The target was a glutaredoxin-like protein from Paulinella, or possibly one domain of it. The site comprised a helical face, neighbouring strands and the adjoining loops, and the binder was a nanobody (VHH).

Target sequence: MQLILFTRPGCCLCEGLAKRLALISLPFSIILVNIDKSSKLKLIYNYRVPVLAQRLNGECRELAVISPRLKGTGLMNWLTRNIEL

Starting nanobody: QVQLVESGGGLVQAGGSLRLSCAASGATDSINAMTWFRQAPGKEREFVAAVLVLLGVTTYLPSVKGRFTISRDNAKNTVYLQMSSLKPEDTAVYYCGGRRHIGPPRGNNMDYWGQGTQVTVSS

Predicted starting complex, target first:
Amino acid sequence: MQLILFTRPGCCLCEGLAKRLALISLPFSIILVNIDKSSKLKLIYNYRVPVLAQRLNGECRELAVISPRLKGTGLMNWLTRNIEL
Amino acid sequence: QVQLVESGGGLVQAGGSLRLSCAASGATDSINAMTWFRQAPGKEREFVAAVLVLLGVTTYLPSVKGRFTISRDNAKNTVYLQMSSLKPEDTAVYYCGGRRHIGPPRGNNMDYWGQGTQVTVSS
Repeated sequence: MQLILFTRPGCCLCEGLAKRLALISLPFSIILVNIDKSSKLKLIYNYRVPVLAQRLNGECRELAVISPRLKGTGLMNWLTRNIEL
Repeated sequence: QVQLVESGGGLVQAGGSLRLSCAASGATDSINAMTWFRQAPGKEREFVAAVLVLLGVTTYLPSVKGRFTISRDNAKNTVYLQMSSLKPEDTAVYYCGGRRHIGPPRGNNMDYWGQGTQVTVSS
């Protein structure tokens, strides 16, 4: 199981979320994807970043928008509730 | 396929400064985080600082925050550790680590390691 954070350089909300995610220990990997390197990804995610998605069975499913105030254990619990197994 | 090479270590008096470099080569597009660790004699390898390469987000060991600064030059695939106000307890071999995922940096979750560079701070 893998999470993907769709992001772009210079996105302040992306920086905040990535920092909070980098501080929590999870049983799955999170990778960053720069949408600016793909015209297809820009078409989907431009002005929508950050978007956290779950890669499941070869498909990507977007998670709900994460509150900017959610961090630490609260963020960990939120992710556990919102990820499909 | 990724090689990390540290440089910039040496001997310095307490209160002095050094800048370490970690140059990455090879398939560097796969690296999402670059991390500095250190290991003093008889101690376990300790996290020092990390940067998310794409976004520039940084984190620091609390005891070095305000004294050390991690930065990146993505055009050169190089990460720096600027160390100031050095203390004898900063004496260690400093290692650069790289990884494909984000999360808390640990000594056992790096995908790539450099060879290390010695920093010695005399009193």

All structures and binding outcomes here were computed, and none was tested experimentally. Numbering is sequential along each chain and follows no antibody scheme.

At the start, the binder's CDR2 loop placed Leu52, Leu54, Leu55 and Val57 against the target's helix and nearby residues. In CDR3, Ile102 formed a backbone hydrogen bond with target Ile30, and Pro104 rested on target Leu23, Ile24 and Ser25. At each step, a script made replacements in the parent sequence, the best binder so far.

## Step 1: positions 32 and 103

Changing asparagine 32 to glutamine and glycine 103 to glutamine greatly improved predicted binding. Both original residues had only grazed the target. In CDR1, Gln32 packed against target Ile31 and Leu32 and hydrogen-bonded to the latter's backbone. In CDR3, Gln103 bonded to the backbone of target Phe28 and Ile30. Satisfying exposed backbone groups along this strand probably helped, although neither replacement was tested alone. Both were carried forward.

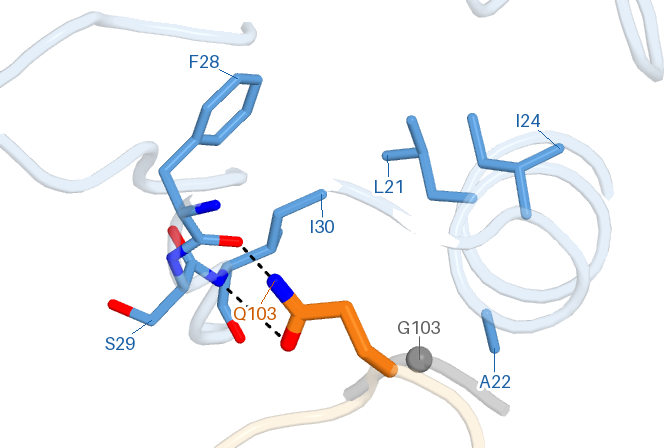
Glycine 103 (gray) to glutamine (orange), with target residues in blue, including Phe28, Ser29 and Ile30. Each close-up shows one of several predicted models, with close polar atoms joined by dashes; the text counts only contacts that most of the models share.

## Step 2: positions 52 and 55

With leucine 52 to valine and leucine 55 to threonine, the nanobody was far less likely to bind, by the model. Binder Leu52 had covered target Ala18 and Ala22, while Leu55 lay among target Thr7, Cys14, Glu15 and Leu32. The variant could not be placed reliably. Shorter, β-branched side chains may have failed to reach these surfaces.

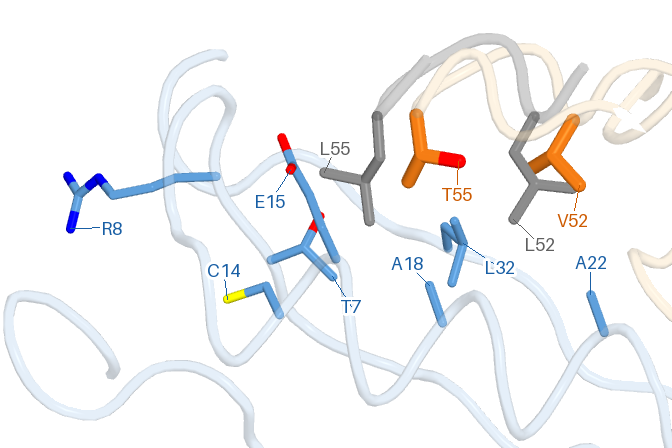
Leucine 52 to valine and leucine 55 to threonine, near target Cys14, Glu15, Ala18 and Ala22.

## Step 3: positions 54 and 55

The replacements leucine 54 to methionine and leucine 55 to aspartate were predicted to weaken binding sharply. Binder Leu54 had contacted target Thr7, Pro9, Leu32 and Asn34, but the variant had no dependable binding orientation. Burying a carboxylate beside target Glu15 was a plausible cost, though it could not be separated from the methionine's effect.

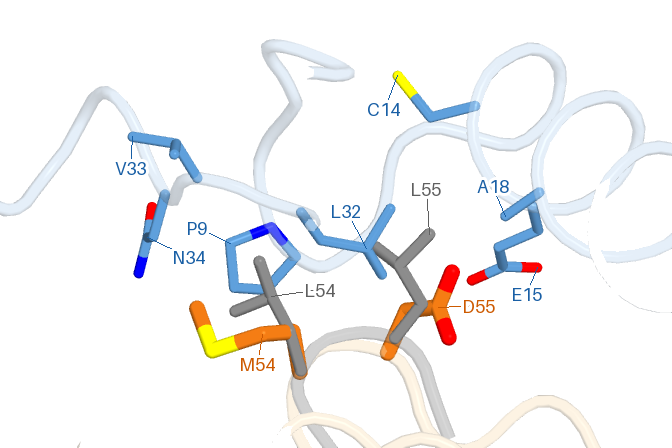
Leucine 54 to methionine and leucine 55 to aspartate, overlaid on the earlier pose near target Pro9, Glu15 and Leu32.

## Step 4: position 99

Changing arginine 99 to isoleucine made the modelled interface deteriorate severely. Neither side chain at this CDR3 position touched the target consistently, so the contacts did not explain the loss. The parent sequence was kept.

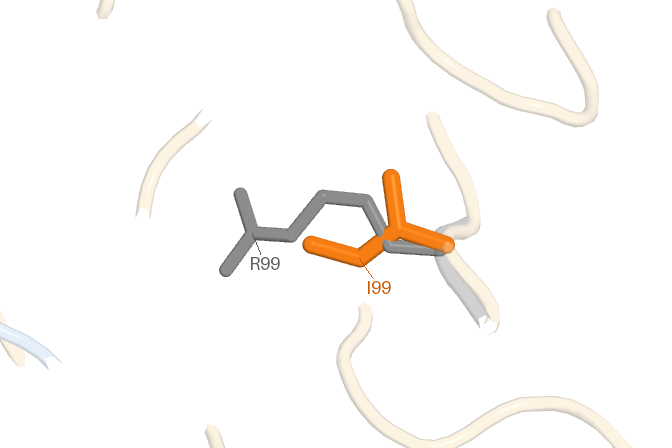
Arginine 99 to isoleucine, with no target residue close enough to draw.

## Step 5: position 33

After the replacement of alanine 33 to arginine, the nanobody was predicted to bind more tightly. The alanine had made no stable contact, whereas the longer arginine just reached target Ala22. Binder Ile102 also gained packing against target Leu21 and Ala22, suggesting a partly indirect benefit through the seating of CDR3. Arg33 entered the parent sequence.

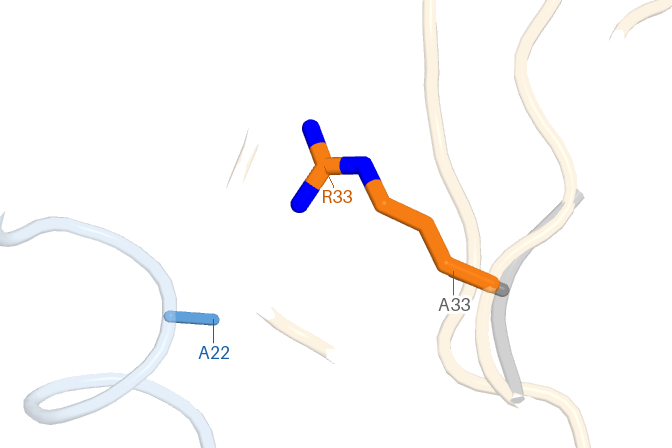
Alanine 33 to arginine, beside target Ala22.

## Step 6: position 110

Changing methionine 110 to alanine left predicted binding essentially unchanged. This was consistent with a CDR3 position that had no persistent target contact before or after. The replacement was not adopted at this step.

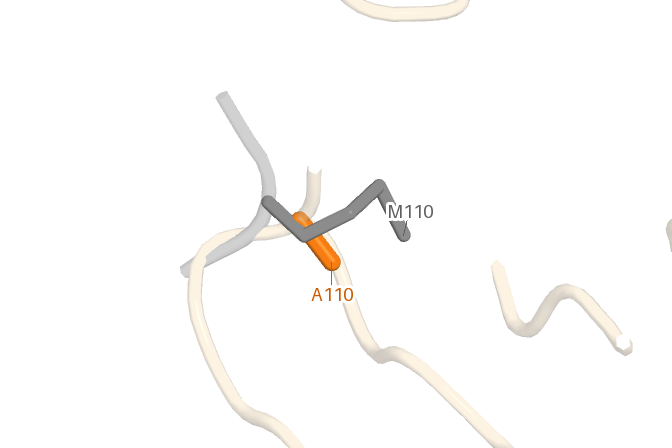
Methionine 110 to alanine, with no target residue in drawing range.

## Step 7: positions 32 and 101

Together, glutamine 32 to valine and histidine 101 to arginine greatly reduced predicted binding. Binder Gln32 had bonded to the backbone of target Leu32, and His101 had rested on target Ser29. No reliable complex emerged for the variant. Valine's side chain cannot form a hydrogen bond, which may have mattered, but the long, charged arginine could also have been responsible.

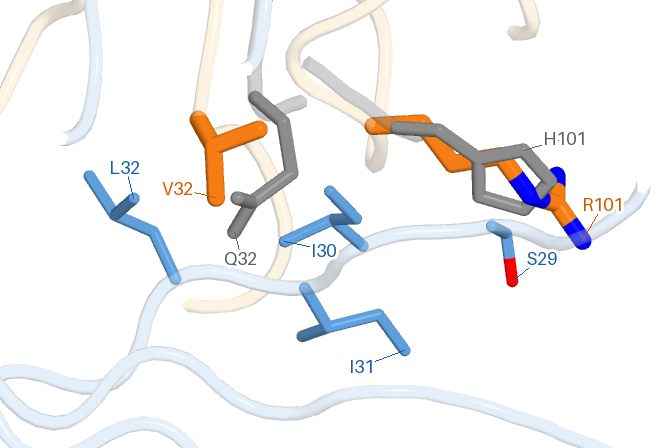
Glutamine 32 to valine and histidine 101 to arginine, along target Ser29 to Leu32.

## Step 8: position 55

The single replacement leucine 55 to arginine was predicted to weaken binding. The leucine's packing against target Thr7, Cys14, Glu15 and Leu32 disappeared, and arginine found no lasting partner, even in Glu15. Binder Leu54 shifted from target Pro9, Val33 and Asn34 to Cys14 and Glu15. This patch therefore seemed to prefer nonpolar packing to a complementary charge.

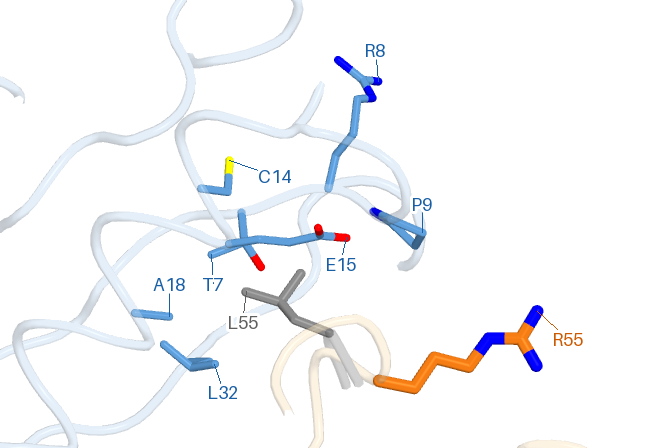
Leucine 55 to arginine, with target Thr7, Cys14, Glu15 and Leu32.

## Step 9: positions 52 and 55

Changing leucine 52 to arginine and leucine 55 to isoleucine made binding much less likely, by the model. The variant lacked a trustworthy pose, so its contacts were unknown. Target Ala18 and Ala22, previously beneath binder Leu52, offered no side-chain partner for a charge. Isoleucine preserved hydrophobicity, but its different branching may have fitted poorly.

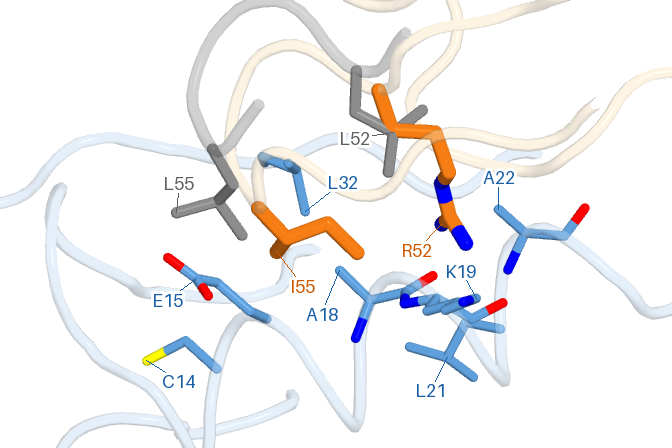
Leucine 52 to arginine and leucine 55 to isoleucine, superimposed on the earlier pose near target Cys14, Ala18 and Ala22.

## Step 10: positions 99 and 110

When arginine 99 to isoleucine was combined with methionine 110 to alanine, the modelled interface improved. Neither position engaged the target steadily, before or after. Elsewhere, binder Arg33 gained a hydrogen bond to the backbone of target Ala22, and binder Thr59 and Pro104 gained packing on target Leu23 and Ala22, respectively. Binder Leu54 lost some contacts.

Separately, the first replacement had been strongly unfavorable, before Arg33 was present, and the second neutral. Their effect thus appeared to depend on context, perhaps through the shape of CDR3. Both joined the parent sequence.

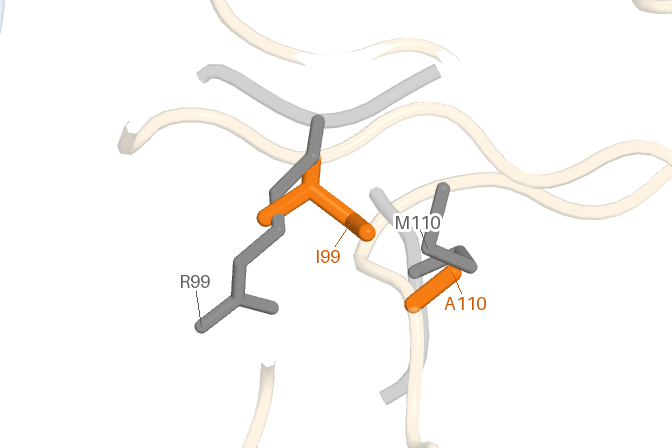
Arginine 99 to isoleucine and methionine 110 to alanine, with no target residue near enough to show.

## Step 11: positions 54 and 104

A variant carrying leucine 54 to proline and proline 104 to asparagine was predicted to bind more weakly. Binder Pro54 kept contact with target Leu32 but not Asn34. Binder Asn104 made a backbone hydrogen bond with target Ala22, in place of proline's packing across Ala22, Leu23 and Ile24. The bond from binder Arg33 also vanished. The new bond apparently did not repay these losses.

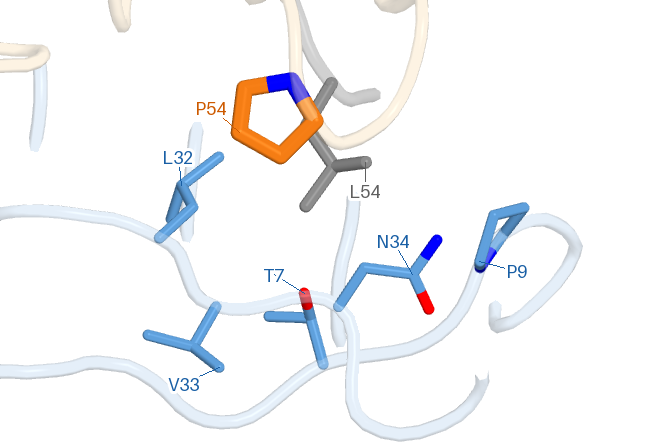
Leucine 54 to proline, near target Leu32, Val33 and Asn34.

## Step 12: positions 57 and 102

With valine 57 to leucine and isoleucine 102 to valine, the modelled interface deteriorated markedly. Binder Leu57 added target Ala18 to the existing contacts with Glu15 and Lys19. Binder Val102 retained the backbone bond but no longer reached target Leu21, and binder Leu55 lost target Thr7 and Cys14. Extra bulk may have displaced CDR2, or the shortened CDR3 side chain may have left a gap.

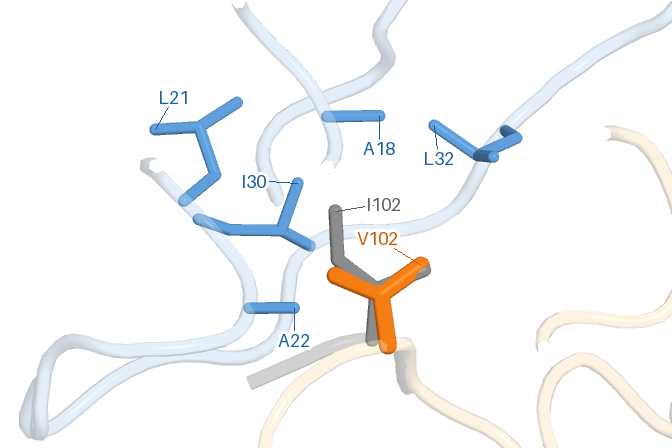
Isoleucine 102 to valine, with target Leu21, Ile30 and Leu32.

## Step 13: positions 55 and 57

Changing leucine 55 to lysine and valine 57 to methionine reduced predicted binding substantially. Of the leucine's former partners, lysine only brushed target Glu15. Methionine kept target Lys19 but exchanged Glu15 for Leu23, and binder Leu52 came away from target Ala18 and Ala22. The pattern suggested a looser hold on the helix and resembled the earlier results with a charge at position 55.

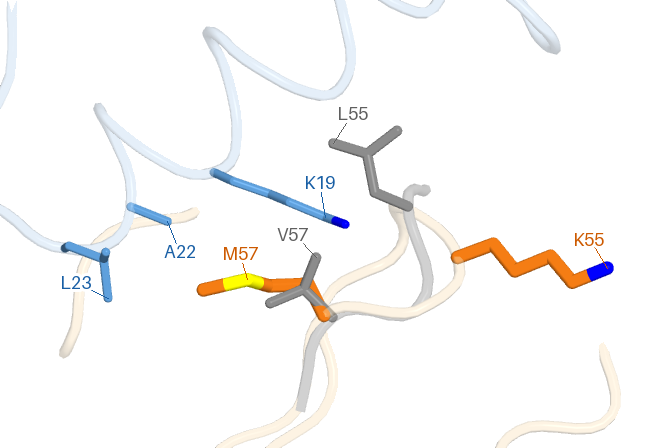
Leucine 55 to lysine and valine 57 to methionine, with the old binder laid onto the new pose near target Lys19, Ala22 and Leu23.

## Step 14: positions 32 and 55

The pair glutamine 32 to asparagine and leucine 55 to phenylalanine was predicted to weaken binding greatly. Binder Asn32 still bonded to the backbone of target Leu32 but lost target Ile31. Phenylalanine kept the leucine's partners and added target Ala18, while binder Leu52 lost its helix contacts and Arg33 its hydrogen bond. The ring may have crowded its neighbours, although the shorter amide could also have contributed.

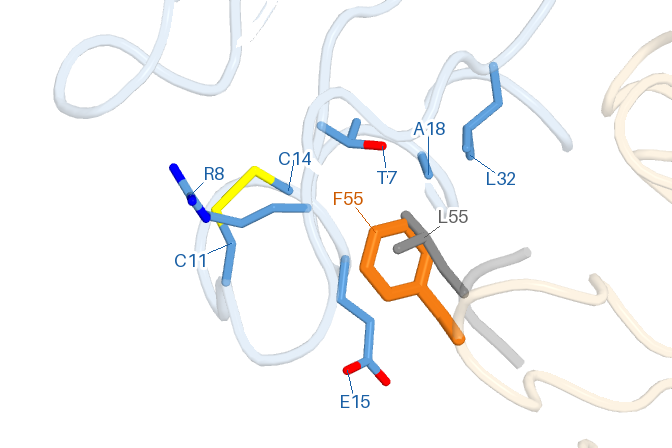
Leucine 55 to phenylalanine, among target Thr7, Cys14, Ala18 and Leu32.

## Step 15: positions 55 and 101

Combining leucine 55 to phenylalanine with histidine 101 to asparagine left the nanobody far less likely to bind, by the model. Phenylalanine again added target Ala18, and asparagine touched target Ser29 as histidine had. These contacts did not account for the decline. Its recurrence cast suspicion on the aromatic ring, which was never tested alone.

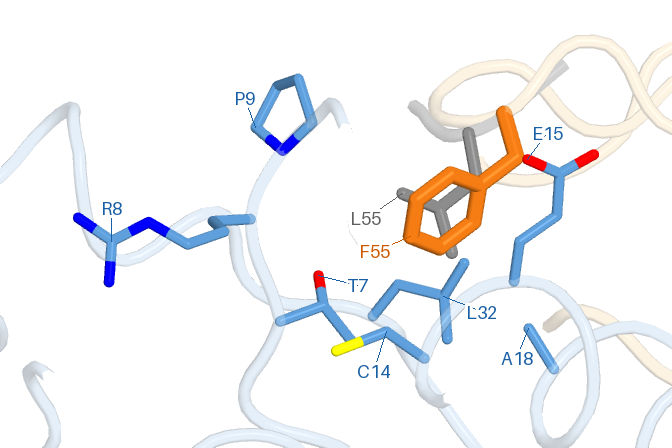
Leucine 55 to phenylalanine, beside target Pro9, Cys14, Glu15 and Ala18.

## Step 16: position 102

Changing isoleucine 102 to serine reduced predicted binding. Serine preserved the backbone pairing with target Ile30 and added another hydrogen bond to that backbone, but gave up packing against target Leu21, Ile30 and Leu32. Binder Pro104 also lost target Leu23. Covering this hydrophobic patch appeared to be worth more than the extra polar bond.

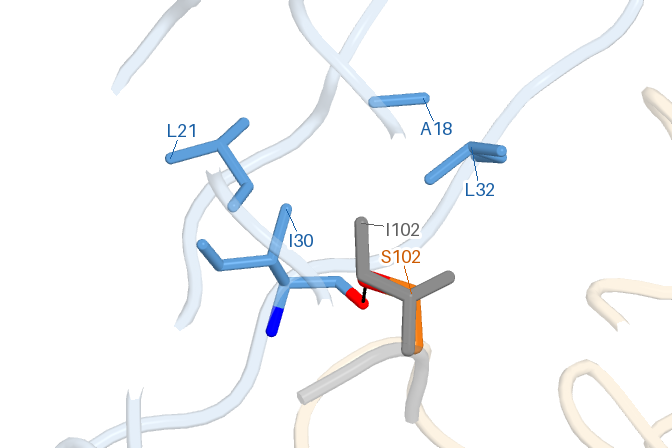
Isoleucine 102 to serine, with target Ala18, Leu21, Ile30 and Leu32.

## The resulting design

The best design came from step 10 and was predicted to bind far more tightly than the start, with a confidently modelled interface. It carried the replacements Gln32, Arg33, Ile99, Gln103 and Ala110.

Final nanobody: QVQLVESGGGLVQAGGSLRLSCAASGATDSIQRMTWFRQAPGKEREFVAAVLVLLGVTTYLPSVKGRFTISRDNAKNTVYLQMSSLKPEDTAVYYCGGIRHIQPPRGNNADYWGQGTQVTVSS

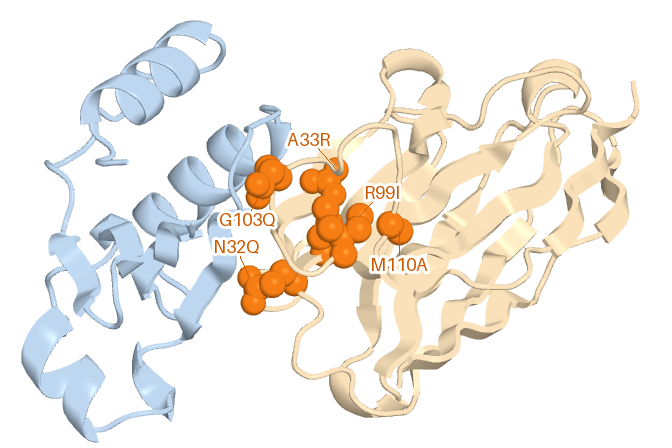
The whole complex, with the target pale blue, the binder pale orange and side chains that differ from the start as orange spheres.

The predictions favored a binder that hydrogen-bonded to the target's strand while covering the adjacent hydrophobic surface. Along the strand, this meant long, neutral amides at binder positions 32 and 103, supported as a pair, and isoleucine at 102 for both backbone pairing and nonpolar packing. Over the helix and its surroundings, it meant the binder's aliphatic Leu52, Leu54, Leu55 and Val57, together with Pro104, although only position 55 among these was varied alone. Arg33 helped at the edge, and Ile99 with Ala110 helped in combination, apparently indirectly.

The predictions argued against charge at binder position 55, where every variant lacking leucine fared worse, and against a small polar residue at 102. They also discouraged adding bulk or hydrogen bonds at the expense of established hydrophobic packing.